Interviewer: A glutamate sits on a loop beside a largely hydrophobic patch of our target, the BRCT domain of DNA ligase from Gluconobacter oxydans.

The target sequence is: PSEGHLSGKVIVFTGTLTTMSRPEAKAIAERLGAQVTDSVSKKTSLVVLGEKAGSKAKKAAELGIETVDESGWRVLAGL

The starting nanobody is: DVQLVESGGGLVQPGGSLRLSCAASESSFSNYDWAWYRQGPGEQRELVAVILADGKTLYADSVKGRFTISRDNAKNMVYLLMSNLRPEDTAVYYCNRLFRGPWGQGTQVTVSS

Co-folded model of the target and the binder:
Amino acid sequence: PSEGHLSGKVIVFTGTLTTMSRPEAKAIAERLGAQVTDSVSKKTSLVVLGEKAGSKAKKAAELGIETVDESGWRVLAGL
Amino acid sequence: DVQLVESGGGLVQPGGSLRLSCAASESSFSNYDWAWYRQGPGEQRELVAVILADGKTLYADSVKGRFTISRDNAKNMVYLLMSNLRPEDTAVYYCNRLFRGPWGQGTQVTVSS
């Protein structure tokens, strides 16, 4: 089902994840109800920072968007 | 406008227990998901435990089986019961709404013999 505890959240993944691929992370997020986008905006709820995250991390800080690392993403995903 | 007051930290021996408390001045407390984070010296803040509005809980692998997050919607309180503490759990602990919120001052937990 598309409803889950991330319903209504807009998530951006950036950088390289070490425990899963970006497509796998996207699929999990969508199954939990999130929308996944490629760009950080004021609508973004969360930015997941993998290794070597770049300009999207800076944009998140500028807009006050919450960030987590891959460990935090795994918590939110229930993994 | 959320104000957060964390308390309950202290110095404990390895294997000990502590219960952290978080008082939140939030009128819609029951509608939000709440979380505990921690930050060790020179480290980035990491997400430790989440309690969803419906009561479901999620934990980082490093604390599963040892920490229990809970909430009291009537008192606008979030708790973290920490058991079998290890030196690696030493950090300042912060509570917050899961997404977007100001940070409190946190409460220091030190696990050392």
């Amino acid at each position: 089902p598309s409803e889950g505890h991330l319903s209504g959240k807009v998530i951006v993944f950036t950088g390289t994840l070490t425990t899963m691929s970006r497509p796998e992370a996207k699929a999990i997020a969508e199954r939990l109800g999130a929308q996944v986008t490629d760009s950080v905006s004021k609508k973004t709820s969360l930015v997941v920072l993998g290794e070597k995250a770049g300009s999207k991390a800076k944009k998140a800080a500028e807009l006050g968007i919450e960030t987590v690392d891959e460990s935090g993403w795994r918590v939110l995903a229930g993994l | 406008d959320v104000q957060l007051v964390e308390s309950g930290g202290g110095l404990v021996q390895p294997g000990g227990s502590l219960r952290l408390s978080c008082a939140a001045s939030e009128s819609s407390f029951s509608n939000y998901d709440w979380a505990w984070y921690r930050q060790g010296p020179g480290e980035q803040r990491e997400l430790v435990a989440v309690i969803l509005a419906d009561g479901k809980t999620l934990y980082a692998d490093s604390v599963k089986g040892r920490f229990t997050i809970s909430r009291d919607n009537a008192k606008n309180m979030v708790y973290l019961l920490m058991s079998n503490l290890r030196p690696e759990d030493t950090a300042v602990y912060y509570c917050n709404r899961l997404f977007r919120g100001p940070w409190g001052q946190g409460t220091q937990v030190t696990v050392s013999s």

How do they meet?

Designer: That glutamate, Glu66, takes a hydrogen bond from the binder's framework Tyr37. Binder Leu47, Leu58 and Leu98 cover a helical patch around target Val75 and Leu76. Binder Phe99 rests against target Leu6, Lys9 and Leu46, and binder Leu52 against target His5. The framework's Asp61 forms a salt bridge with target Arg74, and its Lys64 hydrogen-bonds to the backbone of target Leu79.

Every structure and outcome here is a computed prediction, with no laboratory measurement behind it. Numbering runs sequentially along each chain, and each round mutates the working design, the best binder so far.

Interviewer: What happens with L52K in CDR2 and F99S in CDR3?

Designer: Predicted affinity decreases sharply, and no reliable binding arrangement emerges. Hydrophobic side chains that met target His5 and the surface around Leu46 become charged or small and polar. Lost packing is a likely cause, though either mutation could be responsible.

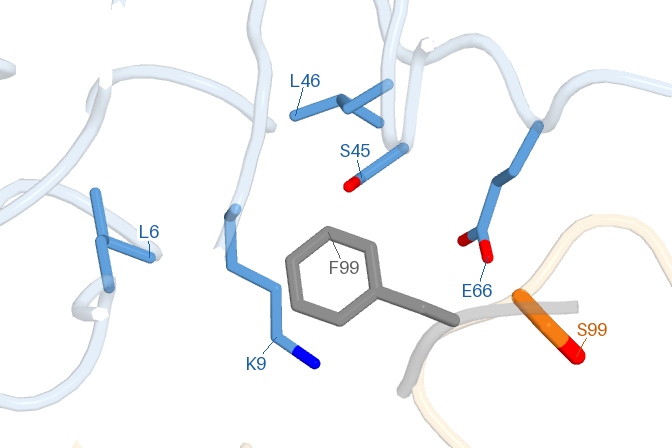
F99S overlaid on the earlier pose, with the old side chain gray, the new one orange, and target residues including Leu6, Lys9 and Leu46 blue. Only one of the repeated predictions is pictured each time, with dashes for its possible hydrogen bonds; the discussion ignores those that don't recur across predictions.

Interviewer: And D33N in CDR1 with F99M?

Designer: The pair underperforms in silico. Binder position 33 only grazes target His5 either way. Methionine keeps target Lys9 and Leu46 but loses Leu6, and its flexible chain may fit less snugly than a flat ring.

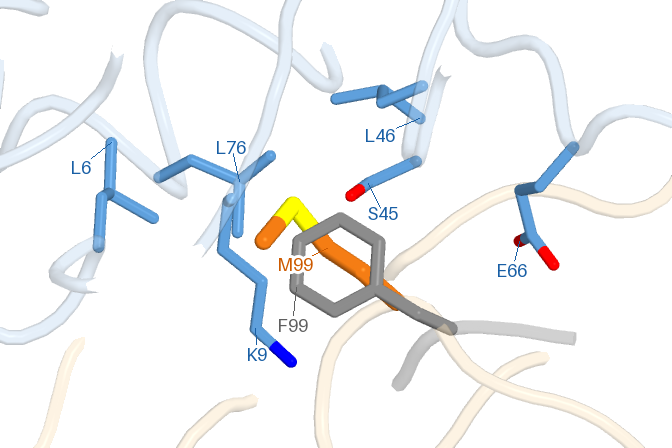
F99M beside target Leu6, Lys9 and Leu46.

Interviewer: What about F99P and R100N, neighbours in CDR3?

Designer: They underperform badly in silico. The binder can no longer be placed with confidence. Its Arg100 only brushed target Glu66, while proline removes an aromatic ring and restricts the backbone, possibly distorting the loop.

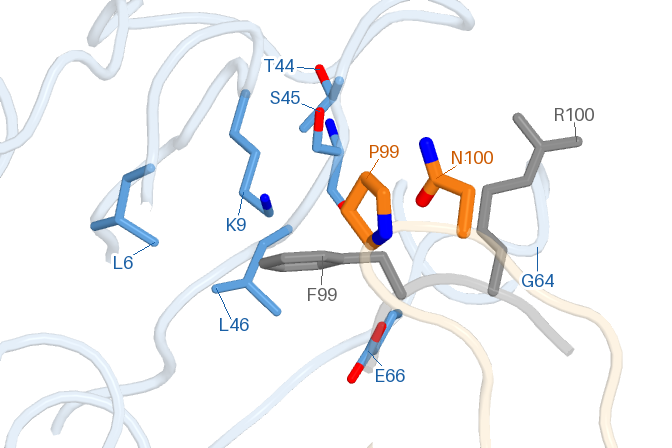
F99P and R100N near target Lys9, Leu46 and Glu66.

Interviewer: How do Y59H in CDR2 and L98V in CDR3 fare?

Designer: Predicted affinity holds about level, so the starting design stays. Binder position 59 still skims target Val75. The shorter valine loosens contact with target Leu76, and binder Lys64 loses its hydrogen bond, apparently at little cost.

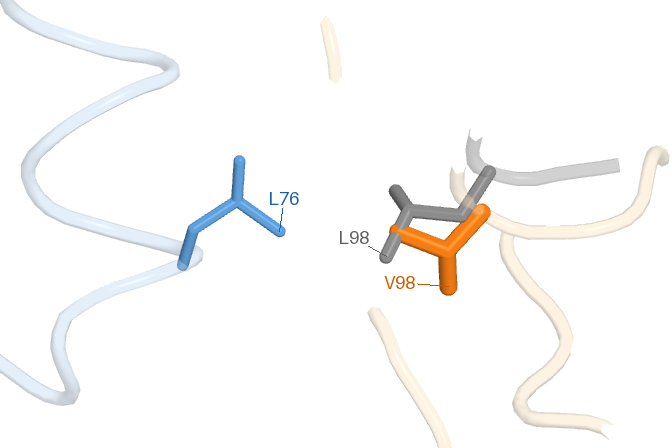
L98V beside target Leu76.

Interviewer: What comes of T57P and Y59F, both in CDR2?

Designer: Predicted affinity increases, and both enter the working design. The contacts hardly explain it: binder position 57 has no lasting contact before or after, and Phe59 merely brushes target Leu79 as well as Val75. Proline might stiffen the loop, but the two effects cannot be separated here.

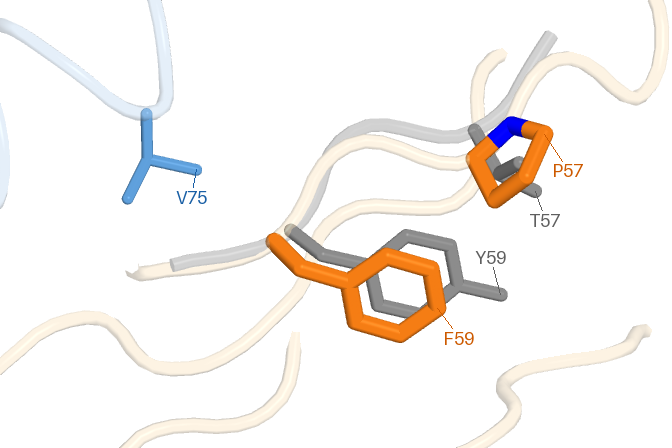
Y59F and T57P with target Val75.

Interviewer: From there, F99V with R100M?

Designer: That underperforms by a wide margin in silico. In the working design, Phe99 also reaches target Leu76, whereas valine retains only target Lys9. Binder Met100 lies against target Glu66 in place of a backbone hydrogen bond. Binder Leu58, Asp61 and Lys64 lose contacts too, suggesting a wider shift.

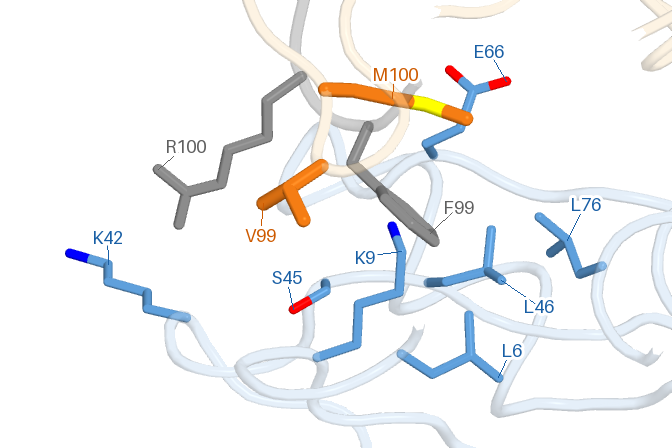
F99V and R100M near target Lys9, Leu46 and Glu66.

Interviewer: And D33S with F99R?

Designer: Predicted affinity decreases steeply, with no dependable complex to inspect. Binder Asp33 had only a faint contact with target His5. Arginine would bring positive charge near target Lys9 and onto a hydrophobic surface, a plausible mismatch.

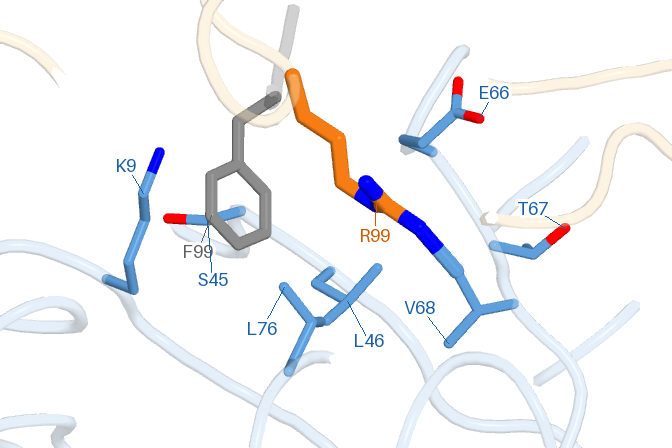
F99R among target Lys9, Leu46 and Glu66.

Interviewer: What do R100Y and G101V do in CDR3?

Designer: They outperform the working design in silico and are carried forward. Where glycine made no stable contact, binder Val101 nestles against target Gly64, Ile65 and Glu66, and binder Tyr37 gains packing on that glutamate. Binder Tyr100 only skims it, without the earlier backbone bond. The added packing may outweigh this and the loss of the salt bridge and of binder Phe99's contact with target Leu76, though credit belongs to the pair.

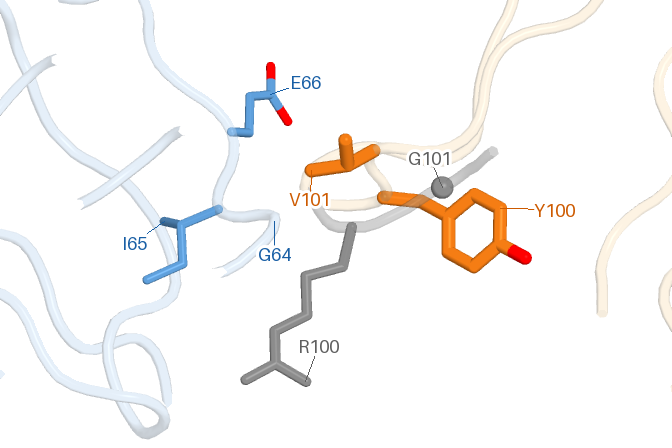
G101V and R100Y by target Gly64, Ile65 and Glu66, with the old binder overlaid on the new pose.

Interviewer: How about F59Y with F99L?

Designer: Predicted affinity decreases. Binder Tyr59 stays peripheral, while Leu99 keeps target Lys9 and Leu46 but loses Leu6 and the backbone hydrogen bond that phenylalanine now makes to Glu66. Binder Tyr37 also lets go of the glutamate, and the returning salt bridge apparently cannot compensate.

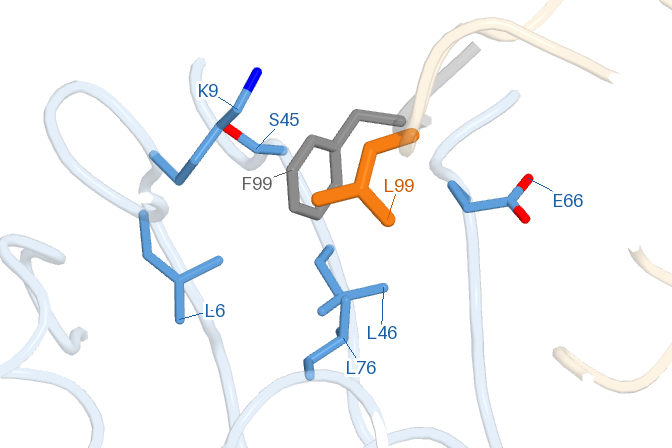
F99L beside target Lys9, Leu46 and Glu66.

Interviewer: And V50I in CDR2 with V101D?

Designer: This variant underperforms in silico. Binder Ile50 gains packing against target Val75 and Leu76, but binder Leu58 loses it. Aspartate only grazes target Gly64, perhaps because nearby Glu66 repels its negative charge.

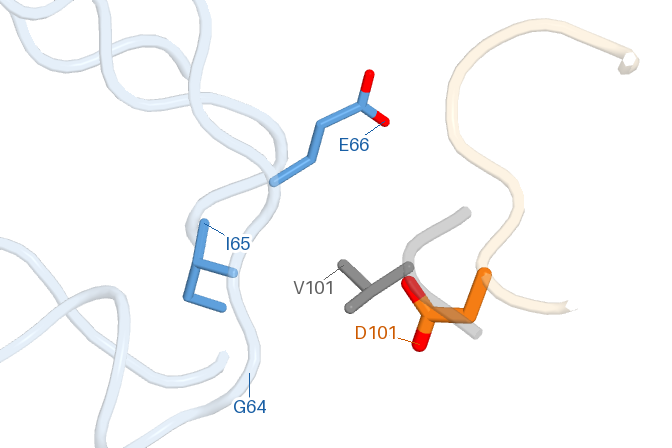
V101D by target Gly64, Ile65 and Glu66.

Interviewer: What follows from F59V and L98H?

Designer: Predicted affinity decreases, although the contacts look unchanged and leave the reason open. Binder Val59 still brushes target Val75, and binder His98 still meets target Leu76. A polar ring may suit that leucine poorly.

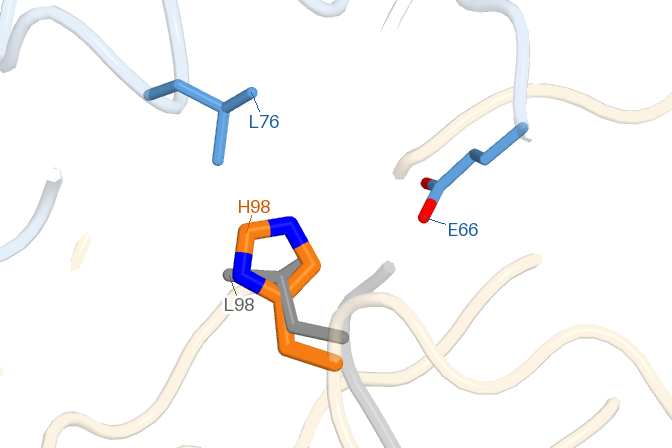
L98H near target Glu66 and Leu76.

Interviewer: And F59I with L98V?

Designer: It is roughly a tie in silico, so neither is kept. Isoleucine skims target Val75 as phenylalanine did. Valine again eases off target Leu76, while binder Lys64's bond and Tyr37's packing disappear. A smaller hydrophobic residue seems tolerable at binder position 98.

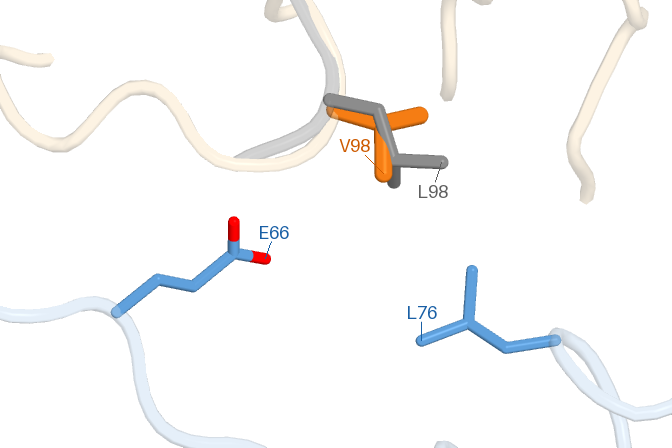
L98V near target Glu66 and Leu76.

Interviewer: What about L58I in CDR2 with F99L?

Designer: Predicted affinity decreases greatly, and the binder finds no convincing placement. F99L did less harm when paired with F59Y, so branching near the backbone at binder position 58 may disturb the fit against target Val75 and Leu76.

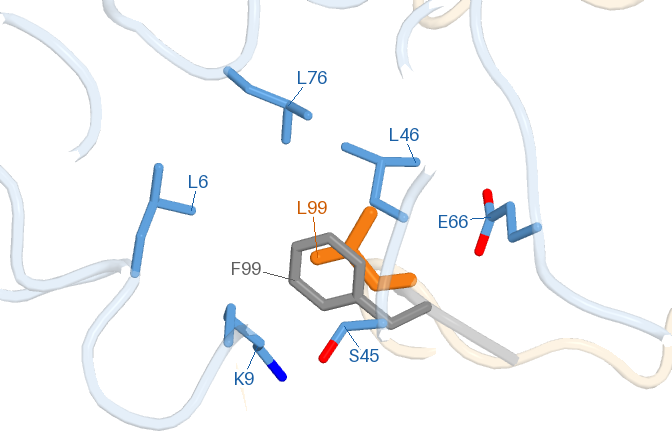
F99L with target Lys9, Leu46 and Leu76.

Interviewer: How do F99I and V101F compare?

Designer: They underperform in silico. Binder Ile99 touches target Lys9, Ser45, Leu46 and Leu76, but its backbone bond moves from Glu66 to Lys9. Binder Phe101 keeps only target Glu66, possibly being too bulky to lie along that loop as valine does.

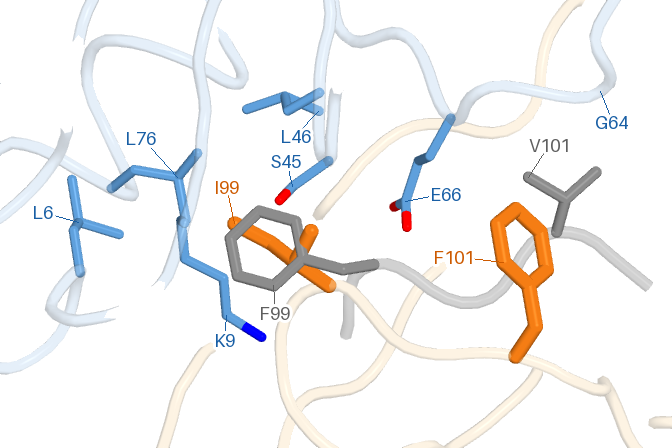
F99I and V101F near target Lys9, Leu46, Gly64 and Glu66.

Interviewer: And L52F with F59Y?

Designer: Predicted affinity is essentially unchanged, and the working design stands. Phenylalanine meets target His5 as leucine did, and tyrosine still skims target Val75. Binder Asp54 and Lys56 gain hydrogen bonds to target His5 and Ser2 respectively, while binder Lys64 loses its own, with no net benefit.

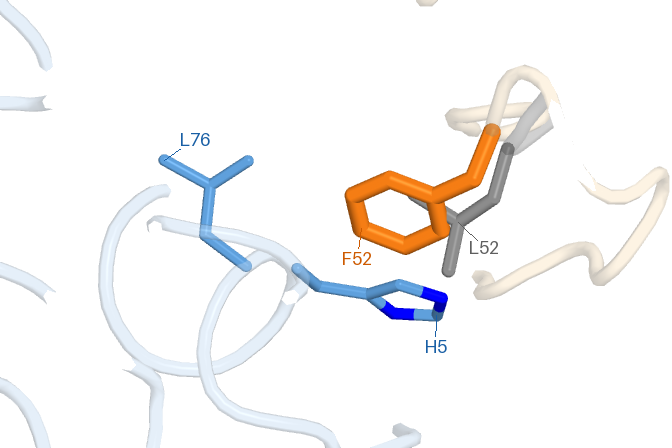
L52F with target His5 and Leu76.

Interviewer: What happens with L58V and F99W?

Designer: The combination underperforms severely in silico, leaving no trustworthy pose. Valine may fall short of target Val75 and Leu76, tryptophan may be too large for the space by target Leu46, or both.

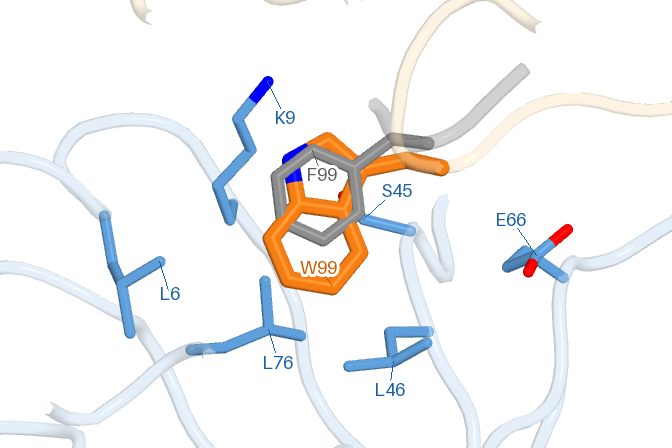
F99W beside target Leu6, Lys9 and Leu46.

Interviewer: And K56R in CDR2 with F99Y?

Designer: This pair outperforms in silico and joins the working design. Arginine lightly touches target His5, where lysine had no lasting contact. Binder Tyr99 trades target Leu6 for Ser45 while keeping Lys9, Leu46 and the backbone bond to Glu66. Its hydroxyl may suit that polar edge while the ring preserves the fit, though neither mutation is tested alone.

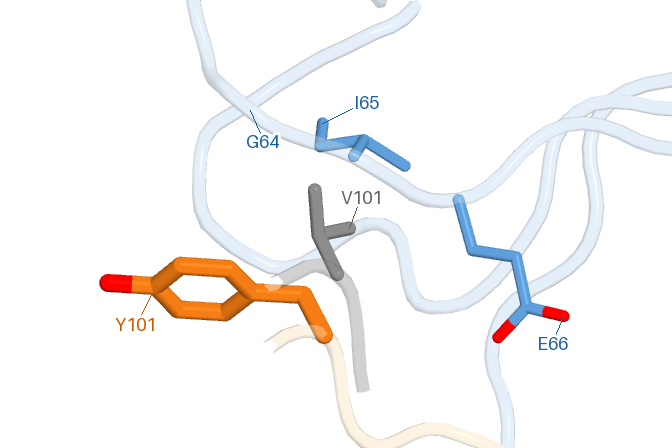
V101Y, a separate mutation, by target Gly64, Ile65 and Glu66.

Interviewer: Where does V101Y come in the order?

Designer: It comes with V50L in the round just before K56R and F99Y, and predicted affinity decreases against the working design of that point. Binder Tyr101 loses valine's hold on target Gly64, Ile65 and Glu66, again suggesting excess bulk. Binder Leu50 takes over target Leu76 from binder Leu58. Neither mutation is kept, so K56R and F99Y build on the design with Val50 and Val101.

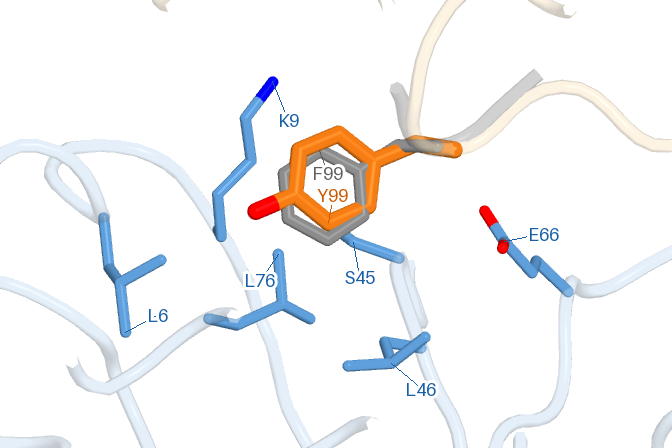
F99Y beside target Lys9, Ser45, Leu46 and Glu66.

Interviewer: With Tyr99 in place, what about L52W and Y99H?

Designer: Predicted affinity decreases drastically, and the binder's placement becomes uncertain. Tryptophan could crowd target His5, while the smaller, more polar histidine may cover target Lys9 and Leu46 poorly. Both are dropped.

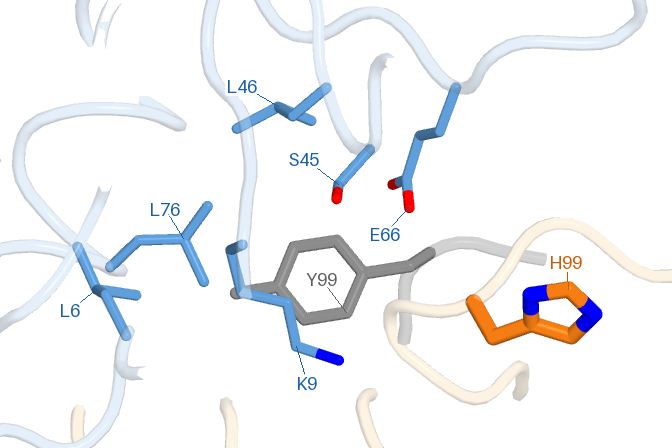
Y99H overlaid on the earlier pose, near target Lys9, Ser45 and Leu46.

Interviewer: Which design is best overall?

Designer: The one carrying K56R, T57P, Y59F, F99Y, R100Y and G101V. It far outperforms the start in silico, and its interface is predicted with confidence.

Its sequence is: DVQLVESGGGLVQPGGSLRLSCAASESSFSNYDWAWYRQGPGEQRELVAVILADGRPLFADSVKGRFTISRDNAKNMVYLLMSNLRPEDTAVYYCNRLYYVPWGQGTQVTVSS

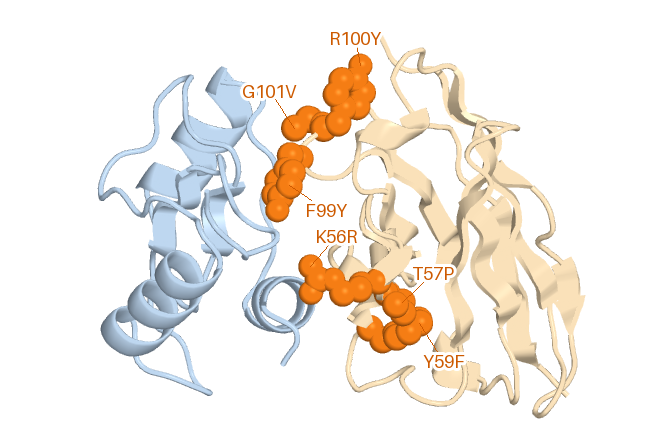
The whole final complex, with the target pale blue, the binder pale orange and the side chains that differ from the start as orange spheres.

Interviewer: So what does this target want from a binder?

Designer: The predictions favor tyrosine or phenylalanine at binder position 99, against target Lys9 and Leu46, and a compact valine at binder position 101, along target Gly64 to Glu66. That glutamate takes hydrogen bonds from binder Tyr37 and the backbone of position 99. Leucines at binder positions 47, 58 and 98 cover the patch around target Leu76, with valine tolerated at 98, and leucine or phenylalanine at binder position 52 meets target His5. The salt bridge to target Arg74 appears dispensable.

Because mutations come in pairs, the cautions are inferences. The predictions disfavor every other replacement tried at binder position 99, including tryptophan and histidine, along with negative charge or large rings at 101, isoleucine or valine at 58, and larger side chains at 50.